# Side-chain preferences of a minibinder against bacterial tryptophan–tRNA ligase

The target was a bacterial tryptophan–tRNA ligase, the enzyme that attaches tryptophan to its tRNA. The sequence used, which may cover only one domain, was: MNSETVKKRIMSGMRPTGKLHLGHYFGVLTNWVALQSEYECFFSIADLHALTTKFNCTENLAQDVTDVALDWLSCGIDPQTSTIYLQSLVPETAELHLYLSMITPQNWVERDPTLKDMAKMLRGGEVCENIGTAKDKELSYGLFGYPVLQTADIMSFNAELVPVGKDQVAHLEIARDIIRRFNHIYGSNFNEPKEKLTKTPLLKGLDGQKMGKSYGNDIKI

The starting design was a minibinder of 67 residues: MEREIKEKADGEILAKFHYISPYDGDIIFLVIFRNKKGKLKALAIEFDKKGKEKRYEIRKLPDRYNR

Structure prediction before any mutation:
């Protein structure tokens, strides 16, 4: 193909949390492999996202990063046509996260279904008043900012598309709101990412309650 | 470190990437190579901060992409 053809940028990622059951990996990775022929793909090994929930379980993280990279290559992610990167080694992501955190209203973050689901998962599915909000006393600052970190990831490569299932479309609108606000305040021109709707793989959930969702080791955008 | 990599990646090296782990300071190489039987493989090999080999793993890769 002509190297001068400009492909749209698409970004996705996965937290490096060790080996997971194969259905989860195949569902996500099958979709990623297919994207490589049409898009300029950026695939994040999202170790900073992993730290937002597993900051105190880091002894295997270095090996988990290596294992994830090998898994992706083994499934058909081609590093000569796609970019594979370790999130923590792209310092612009952390810098953007901080800038975005200065301008993002708390109530925008609280509306993100990803944040609420993560807060519930850390508590074994328990629901309490104020779960996932600024009043949630068990919620770390870093986890509260999870939607902002996801937005910084997208902005780091100025992605035009993010692959999501239908149940994640509202989540990406929050990212667009944050980017739109950043562009307005600072006069910048980052893309507001659009959904690339993907088929939701048929997976058995960890507890069987949320069919068609993958939350364990998935990267949330 | 090049000697150990060439020893393990027996064949034609097609791509070589490295990074320094932010968690333990180890130096990790990921090497895509085609072995003498024509099979596409990935080598992950880890060295400590002084360049001493710690461990390695080789995995089979698909010979075609974009299935």
């Amino acid at each position: 193909m002509n190297s001068e053809t400009v492909k749209k940028r698409i970004m996705s990622g996965m937290r490096p949390t060790g080996k997971l059951h194969l259905g989860h990996y195949f569902g996500v990775l099958t979709n990623w492999v297919a994207l490589q022929s049409e898009y300029e793909c950026f695939f994040s090994i999202a170790d900073l996202h992993a730290l937002t929930t597993k900051f105190n379980c880091t002894e295997n993280l270095a090996q988990d990063v290596t294992d994830v990279a090998l898994d992706w290559l083994s499934c058909g992610i081609d590093p000569q046509t796609s970019t594979i990167y370790l999130q923590s080694l792209v310092p612009e992501t952390a810098e953007l996260h901080l800038y975005l955190s200065m301008i993002t209203p708390q109530n925008w973050v609280e509306r993100d279904p990803t944040l609420k689901d993560m807060a519930k998962m850390l508590r074994g599915g328990e629901v309490c008043e104020n779960i996932g909000t600024a009043k949630d006393k068990e919620l770390s600052y870093g986890l509260f900012g999870y939607p902002v970190l996801q937005t910084a990831d997208i902005m780091s490569f100025n992605a035009e598309l993010v692959p999501v299932g239908k149940d994640q479309v509202a989540h990406l609108e929050i990212a667009r709101d944050i980017i739109r606000r950043f562009n307005h305040i600072y006069g910048s021109n980052f893309n507001e990412p659009k959904e690339k709707l993907t088929k939701t793989p048929l997976l058995k959930g960890l507890d069987g309650q949320k069919m068609g969702k993958s939350y364990g080791n998935d990267i949330k955008i | 470190m090049e000697r150990e990599i060439k020893e393990k990646a027996d064949g034609e090296i097609l791509a070589k990437f490295h990074y320094i782990s932010p968690y333990d300071g180890d130096i990790i190489f990921l090497v895509i190579f085609r072995n003498k039987k024509g099979k596409l493989k990935a080598l992950a090999i880890e060295f400590d901060k002084k360049g001493k080999e710690k461990r390695y793993e080789i995995r089979k890769l698909p010979d075609r992409y974009n299935r």

The site was a mostly helical surface running from target L61 to C75, together with D47 and the loop and strand residues from G76 to L89. It offered nonpolar side chains at L70, L73, P79, L86 and L89, interspersed with polar groups such as T66, D67, D71 and S74. The binder faced it with four strands and neighbouring loops. All structures and outcomes described here were computed with a structural model, so the effects are plausible predictions that have not been checked by measurement.

Every edit was made in the binder, and each step was compared with the current lead, the best design up to that point.

Step 1. With F17Q, Y23L and I32V, predicted affinity fell sharply. In the starting design, binder F17 and I32 lay against target P79 and L73, respectively, while the loop residue Y23 hydrogen-bonded to target D47 and touched target L61 and A62. The variant could not be placed reliably on the target. Leucine cannot form that hydrogen bond, and the other edits reduced nonpolar surface, so any of the three may have contributed.

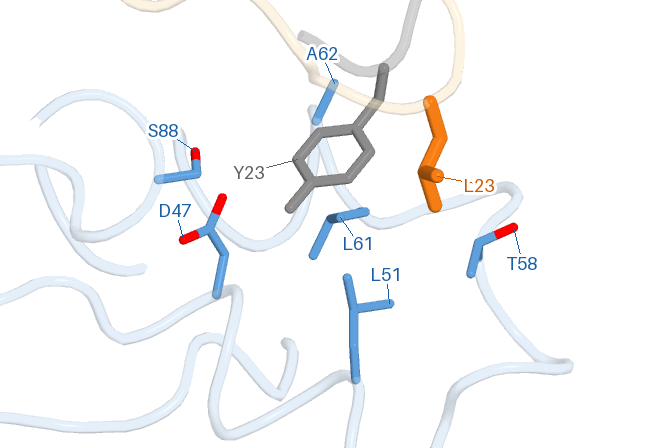
Binder edit Y23L, with the old side chain in gray, the new one in orange and target residues including D47, L61 and A62 in blue. In every panel, a dashed line is a polar contact in that particular model; the discussion ignores those that don't recur across predictions.

Step 2. A44H and P62T gave a much poorer predicted binder. Binder A44, on the third strand, had rested against target L70, and binder P62 against target S74 and G76. No dependable binding arrangement emerged. Histidine may have been too large for the space beside L70, or the loop may have suffered from the exchange of proline for threonine.

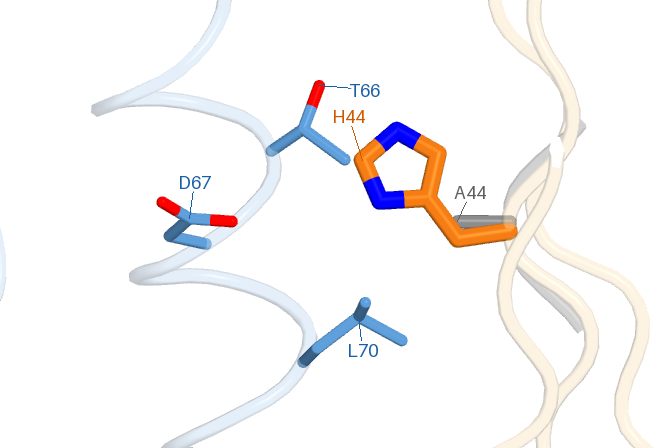
A44H near target T66, D67 and L70, with the variant superimposed on the earlier design's pose.

Step 3. The pair Y19K and I28V was strongly disfavored by the calculation. On the first strand, binder Y19 had hydrogen-bonded to target T66 and covered target L86 and L89, whereas binder I28 only grazed T66. The variant's position was uncertain. Trading an aromatic ring for a flexible, charged chain beside two leucines seemed the likelier cause.

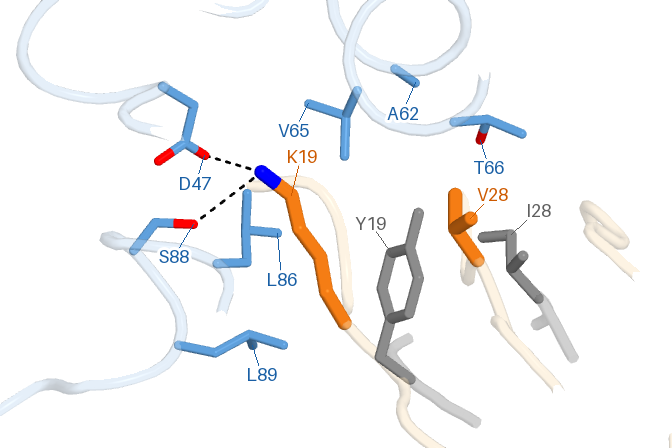
Y19K and I28V among target V65, T66, L86 and L89.

Step 4. Predicted affinity fell with F17A and P62E. Binder F17 had reached target P79, but alanine made no lasting contact. Glutamate only brushed target S74, C75 and G76, where proline had sat against S74 and G76, and binder Y65 also lost its contact with G76. Thinner packing at both edited positions probably accounted for the decline.

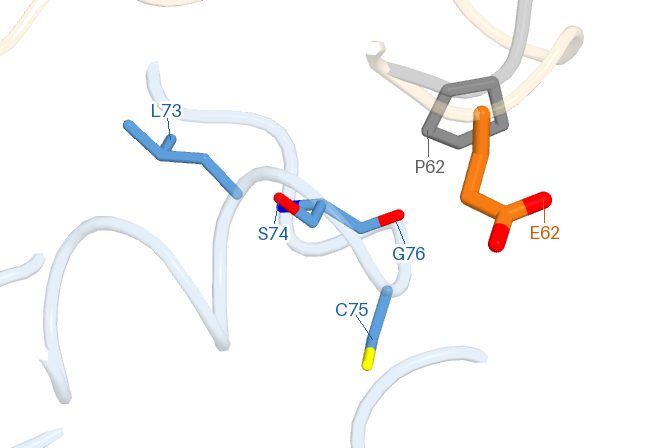
P62E beside target L73, S74, C75 and G76.

Step 5. A design carrying A42H, R59M and K60Q was expected to be a far weaker binder. Binder R59, on the fourth strand, had lain across target L70 and formed a salt bridge with target D71, while binder A42 and K60 made only marginal contacts. No trustworthy complex was obtained. Methionine could not have kept the salt bridge, although crowding by histidine near target L70 and L73 was also possible.

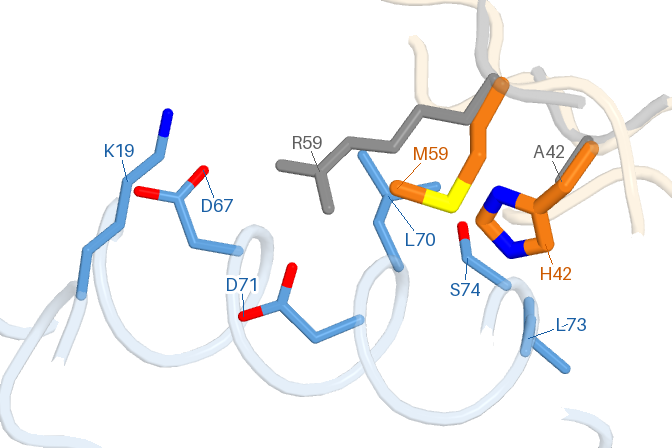
R59M and A42H near target L70, D71 and L73, with the variant superimposed on the earlier design's pose.

Step 6. Combining E46R, R59E and L61W caused a steep fall in predicted affinity. Binder E46 had skimmed target Q63 and T66, binder R59 had paired with target D71, and binder L61 had touched target L73. The new contacts could not be established. Glutamate at position 59 would plausibly repel D71, and tryptophan may have fitted poorly beside L73.

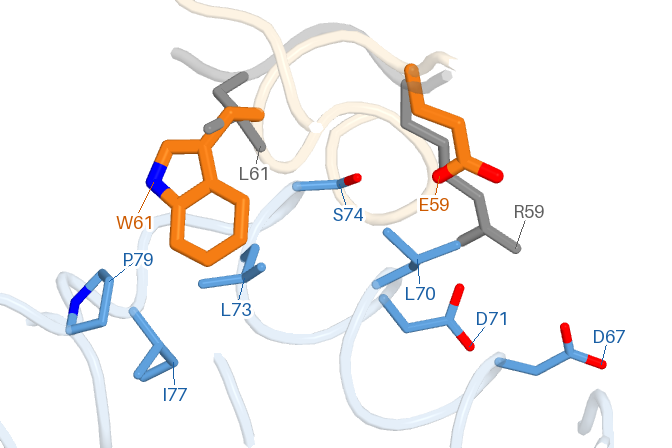
R59E and L61W near target D67, D71 and L73, with the variant overlaid on the earlier design's pose.

Step 7. Y19M with A42M made a far poorer predicted binder. The model found no convincing placement for it. Methionine preserved nonpolar character at binder position 19, but lacked the ring and hydroxyl with which tyrosine had met target L86, L89 and T66. Hydrophobicity alone may therefore have been insufficient, though the enlargement of binder A42, previously in faint contact with target L70 and L73, confounded that reading.

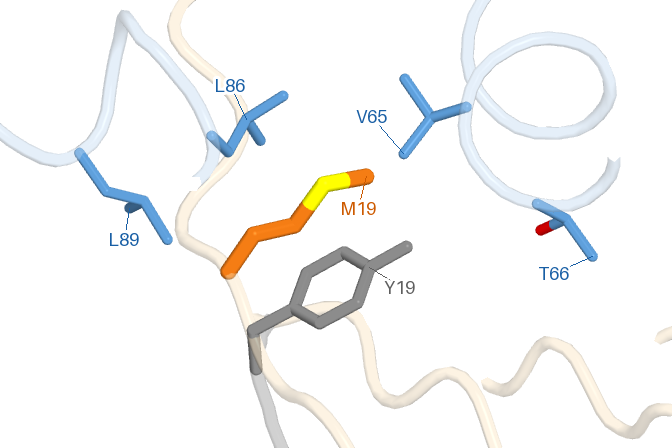
Y19M beside target V65, T66, L86 and L89.

Step 8. R59F and Y65F were heavily disfavored by the calculation. Binder R59 had bridged to target D71, and the binder's Y65 had lain along target G76, I77 and D78. How the variant would sit remained unresolved. Phenylalanine removed only a hydroxyl at position 65 but the whole charge at 59, which made the latter the more plausible source of the loss.

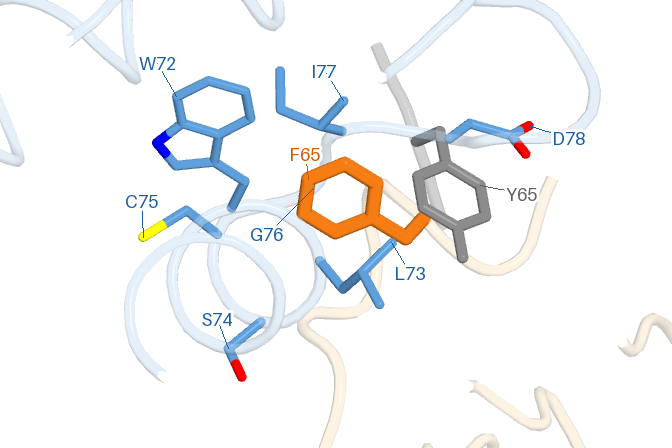
Y65F near target G76, I77 and D78, with the variant overlaid on the earlier design's pose.

Step 9. After L30A and A44G, predicted affinity dropped greatly. Binder L30 had lightly touched target A69 and L70, and binder A44 had packed against L70. No reliable complex resulted. Trimming both side chains may have left L70 poorly covered, and glycine may also have destabilized the strand. The starting design remained the current lead.

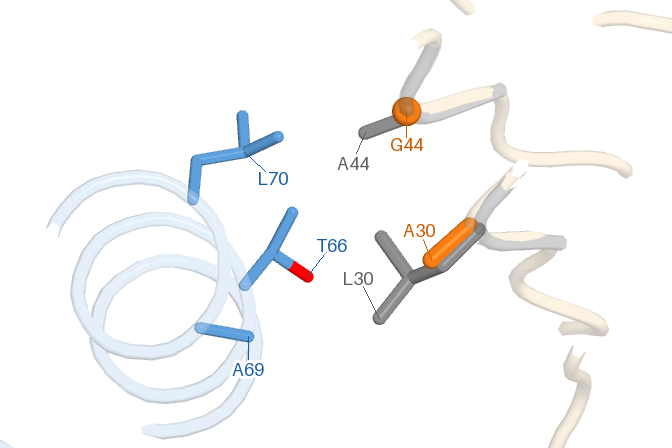
A44G and L30A near target T66, A69 and L70, with the variant superimposed on the earlier design's pose.

Step 10. R55K and Y65W left predicted affinity essentially unchanged. Lysine formed a hydrogen bond to target Q63, which arginine had scarcely reached. Tryptophan kept the tyrosine's contacts with target G76 and D78 and exchanged I77 for P79. The added hydrogen bond brought no evident net benefit in this pairing, and the variant was set aside.

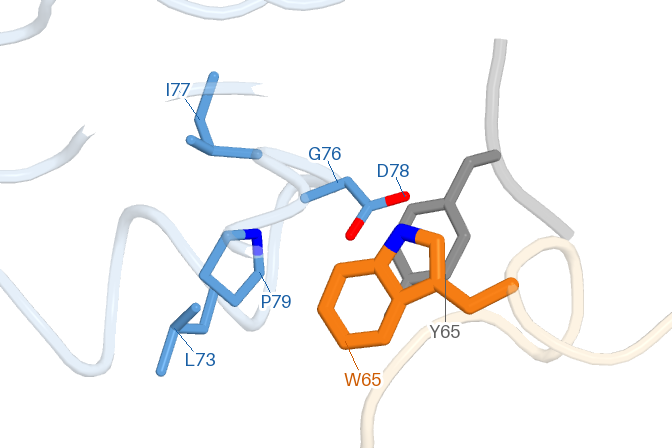
Y65W near target G76, I77, D78 and P79, with the old binder superimposed on the new pose.

Step 11. With I32T and R55K, predicted affinity rose. Binder K55 again hydrogen-bonded to target Q63. On the second strand, threonine gave up the isoleucine's packing against target L73 and only grazed target P79. The contacts did not readily explain the gain, since the same hydrogen bond had appeared in step 10. Both edits were carried forward in the current lead.

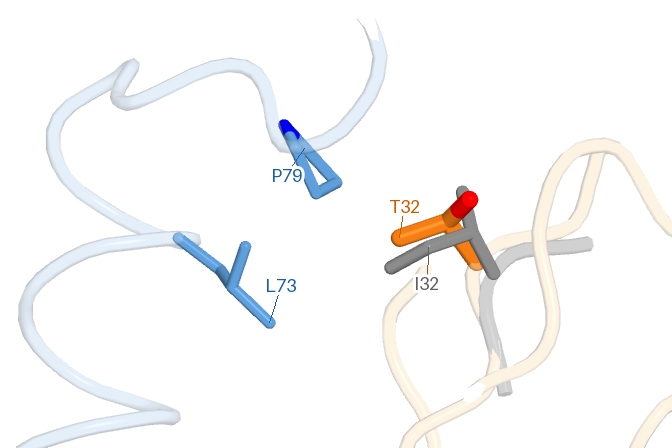
I32T beside target L73 and P79.

Step 12. P22D and I28V yielded a poorer predicted binder. In its loop, binder P22 had nestled against target L86 and L89, whereas aspartate merely brushed target S88. Position 28 stayed in slight contact with target T66 with either side chain. The decline therefore probably reflected the replacement of nonpolar packing at position 22 with a charge.

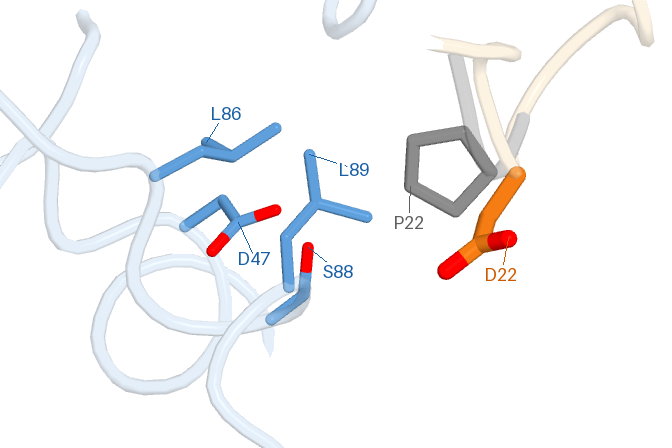
P22D among target D47, L86, S88 and L89.

Step 13. The variant with L14Y and P22G was expected to bind much more weakly. Tyrosine kept the backbone hydrogen bond from position 14 to target Q80, added hydrogen bonds to target D78 and Q80, and packed along D78 to Q80. Binder A15 and T32 also gained contacts. Glycine, however, left target L86 and L89, and binder Y23 lost its hold on target D47 and A62. Disruption of this binder loop apparently outweighed the additions elsewhere.

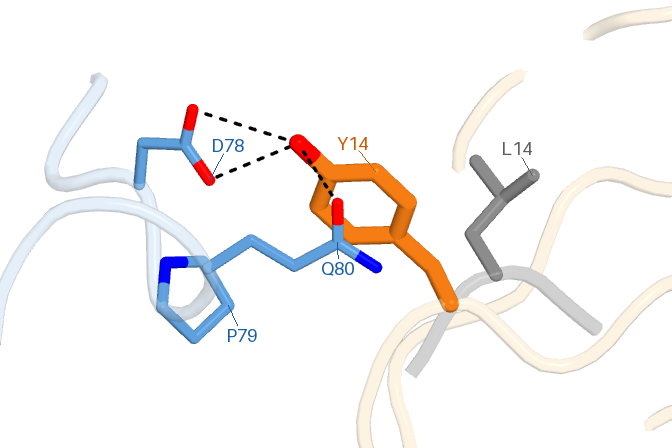
L14Y beside target D78, P79 and Q80.

Step 14. Predicted affinity fell steeply with L14N and P22S. Asparagine retained the backbone hydrogen bond to target Q80, but serine made no persistent contact. Binder Y19 lost target L89, and binder Y23 left target D47 while gaining target E59, although binder T32 picked up target L73. Together with step 13, this suggested that proline both supplied packing and helped to position the adjacent tyrosine.

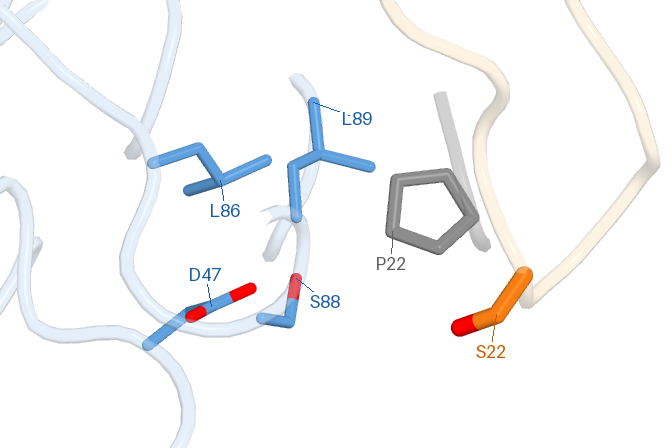
P22S among target D47, L86, S88 and L89.

Step 15. L43I, L61M and P62R were together favored by the calculation. Binder I43 made a faint new contact with target L70, and binder M61 lay against target S74 instead of L73. Where proline had touched target S74 and G76, arginine packed against target Y25 and C75 and formed a backbone-to-backbone hydrogen bond with S74. Unlike proline, arginine has a backbone NH and greater conformational freedom, either of which may have allowed that bond. Elsewhere, binder F17 gained target L73, binder L30 gained target A69, and binder Y19 recovered the hydrogen bond to target T66 seen at the start, while binder Y65 lost target G76 and D78. All three edits entered the current lead, and none could be credited alone.

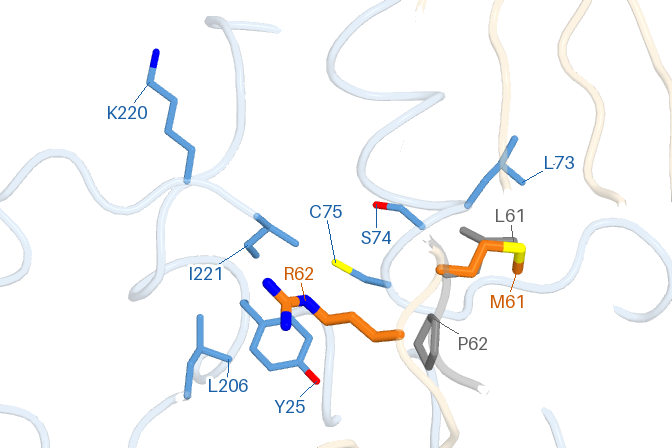
P62R and L61M near target Y25, L73, S74 and C75, with the old binder overlaid on the new pose.

Step 16. Y19G and A42E produced a much poorer predicted binder. Binder Y19 had engaged target V65, T66, L86 and L89, while binder A42 lay at the fringe of target L70, L73 and S74. The variant had no well-defined placement. Glycine removed the entire tyrosine side chain, and glutamate introduced a charge near two leucines, so either edit could have been costly.

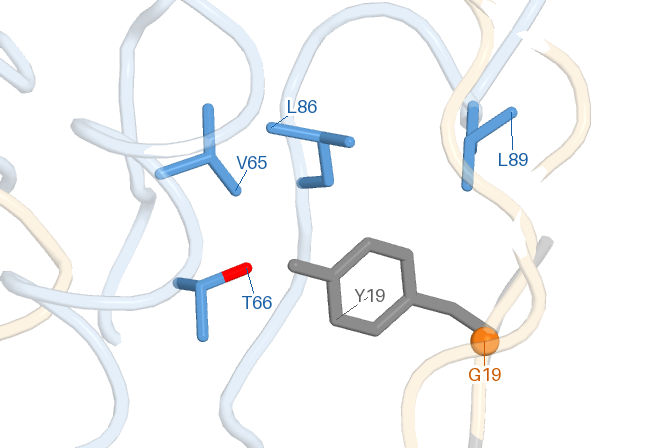
Y19G near target V65, T66, L86 and L89, with the variant superimposed on the earlier design's pose.

Step 17. With R59K and M61Y, the design was expected to be a stronger binder. Lysine preserved the packing against target L70 and the salt bridge with target D71, without the arginine's close approach to the positively charged target K19. Tyrosine rested against target S74, as methionine had. Reduced repulsion was a reasonable explanation, though the aromatic ring may also have helped. Both edits were kept.

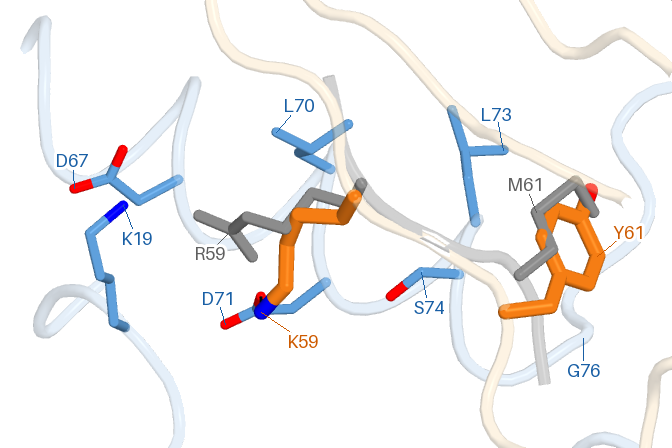
R59K and M61Y among target K19, L70, D71 and S74.

Step 18. I28V and K60E made no appreciable difference to predicted affinity. Before and after, binder position 28 only skimmed target T66 and position 60 only skimmed target S74. Such peripheral placement probably explained why even a charge reversal was tolerated. Neither edit was retained.

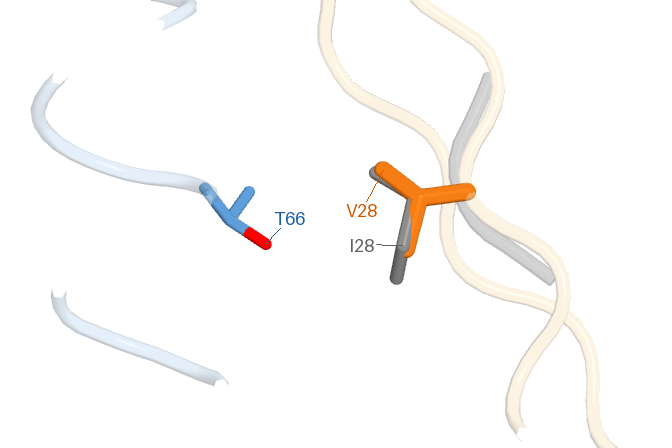
I28V beside target T66.

The best design overall came from step 17 and was a far better predicted binder than the starting design, with a confidently modelled interface. It carried I32T, L43I, R55K, R59K, L61Y and P62R, and its sequence was: MEREIKEKADGEILAKFHYISPYDGDIIFLVTFRNKKGKLKAIAIEFDKKGKEKKYEIKKYRDRYNR

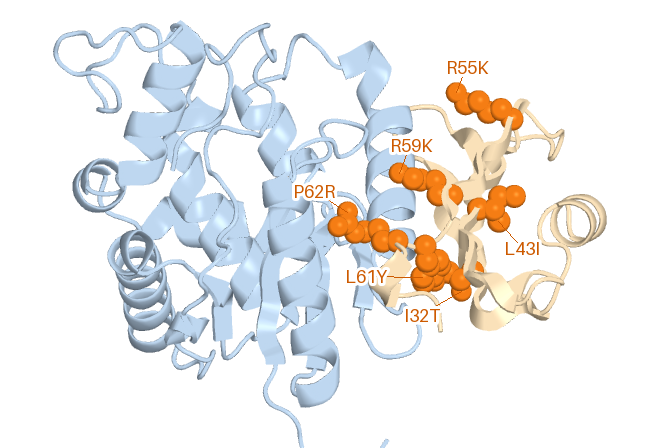
The final complex, with the target in pale blue, the binder in pale orange and the side chains that differ from the start as orange spheres.

The predictions favored a binder that covered the target's nonpolar surface and met the polar groups around it. Binder Y19 packed against target V65, L86 and L89 while hydrogen-bonding to T66. Binder P22 shared those leucines, and binder Y23 reached target D47. This end of the site thus appeared to want two hydroxyl-bearing rings and a rigid proline. Binder F17, L30, T32 and A44 covered target A69, L70, L73 and P79, with large nonpolar side chains favored at 17 and 30, threonine accommodated at 32, and alanine at 44.

Around that core, the favored designs had lysine at binder position 55 for target Q63, and lysine at 59 to pair with target D71 while staying clear of target K19, which formed a salt bridge with binder E57. Binder Y61 lay against target S74, and binder R62 bonded to the S74 backbone while touching target F26 and C75 in the final complex.

Because edits always came in groups, these individual preferences remain inferences. The predictions argued against replacing binder F17, Y19, P22 or Y23, removing the positive charge at 59, enlarging A42 or A44, or trimming the side chains over target L70. They also suggested that extra contacts near target Q80 were not worth disturbing the binder loop that held Y23 against target D47.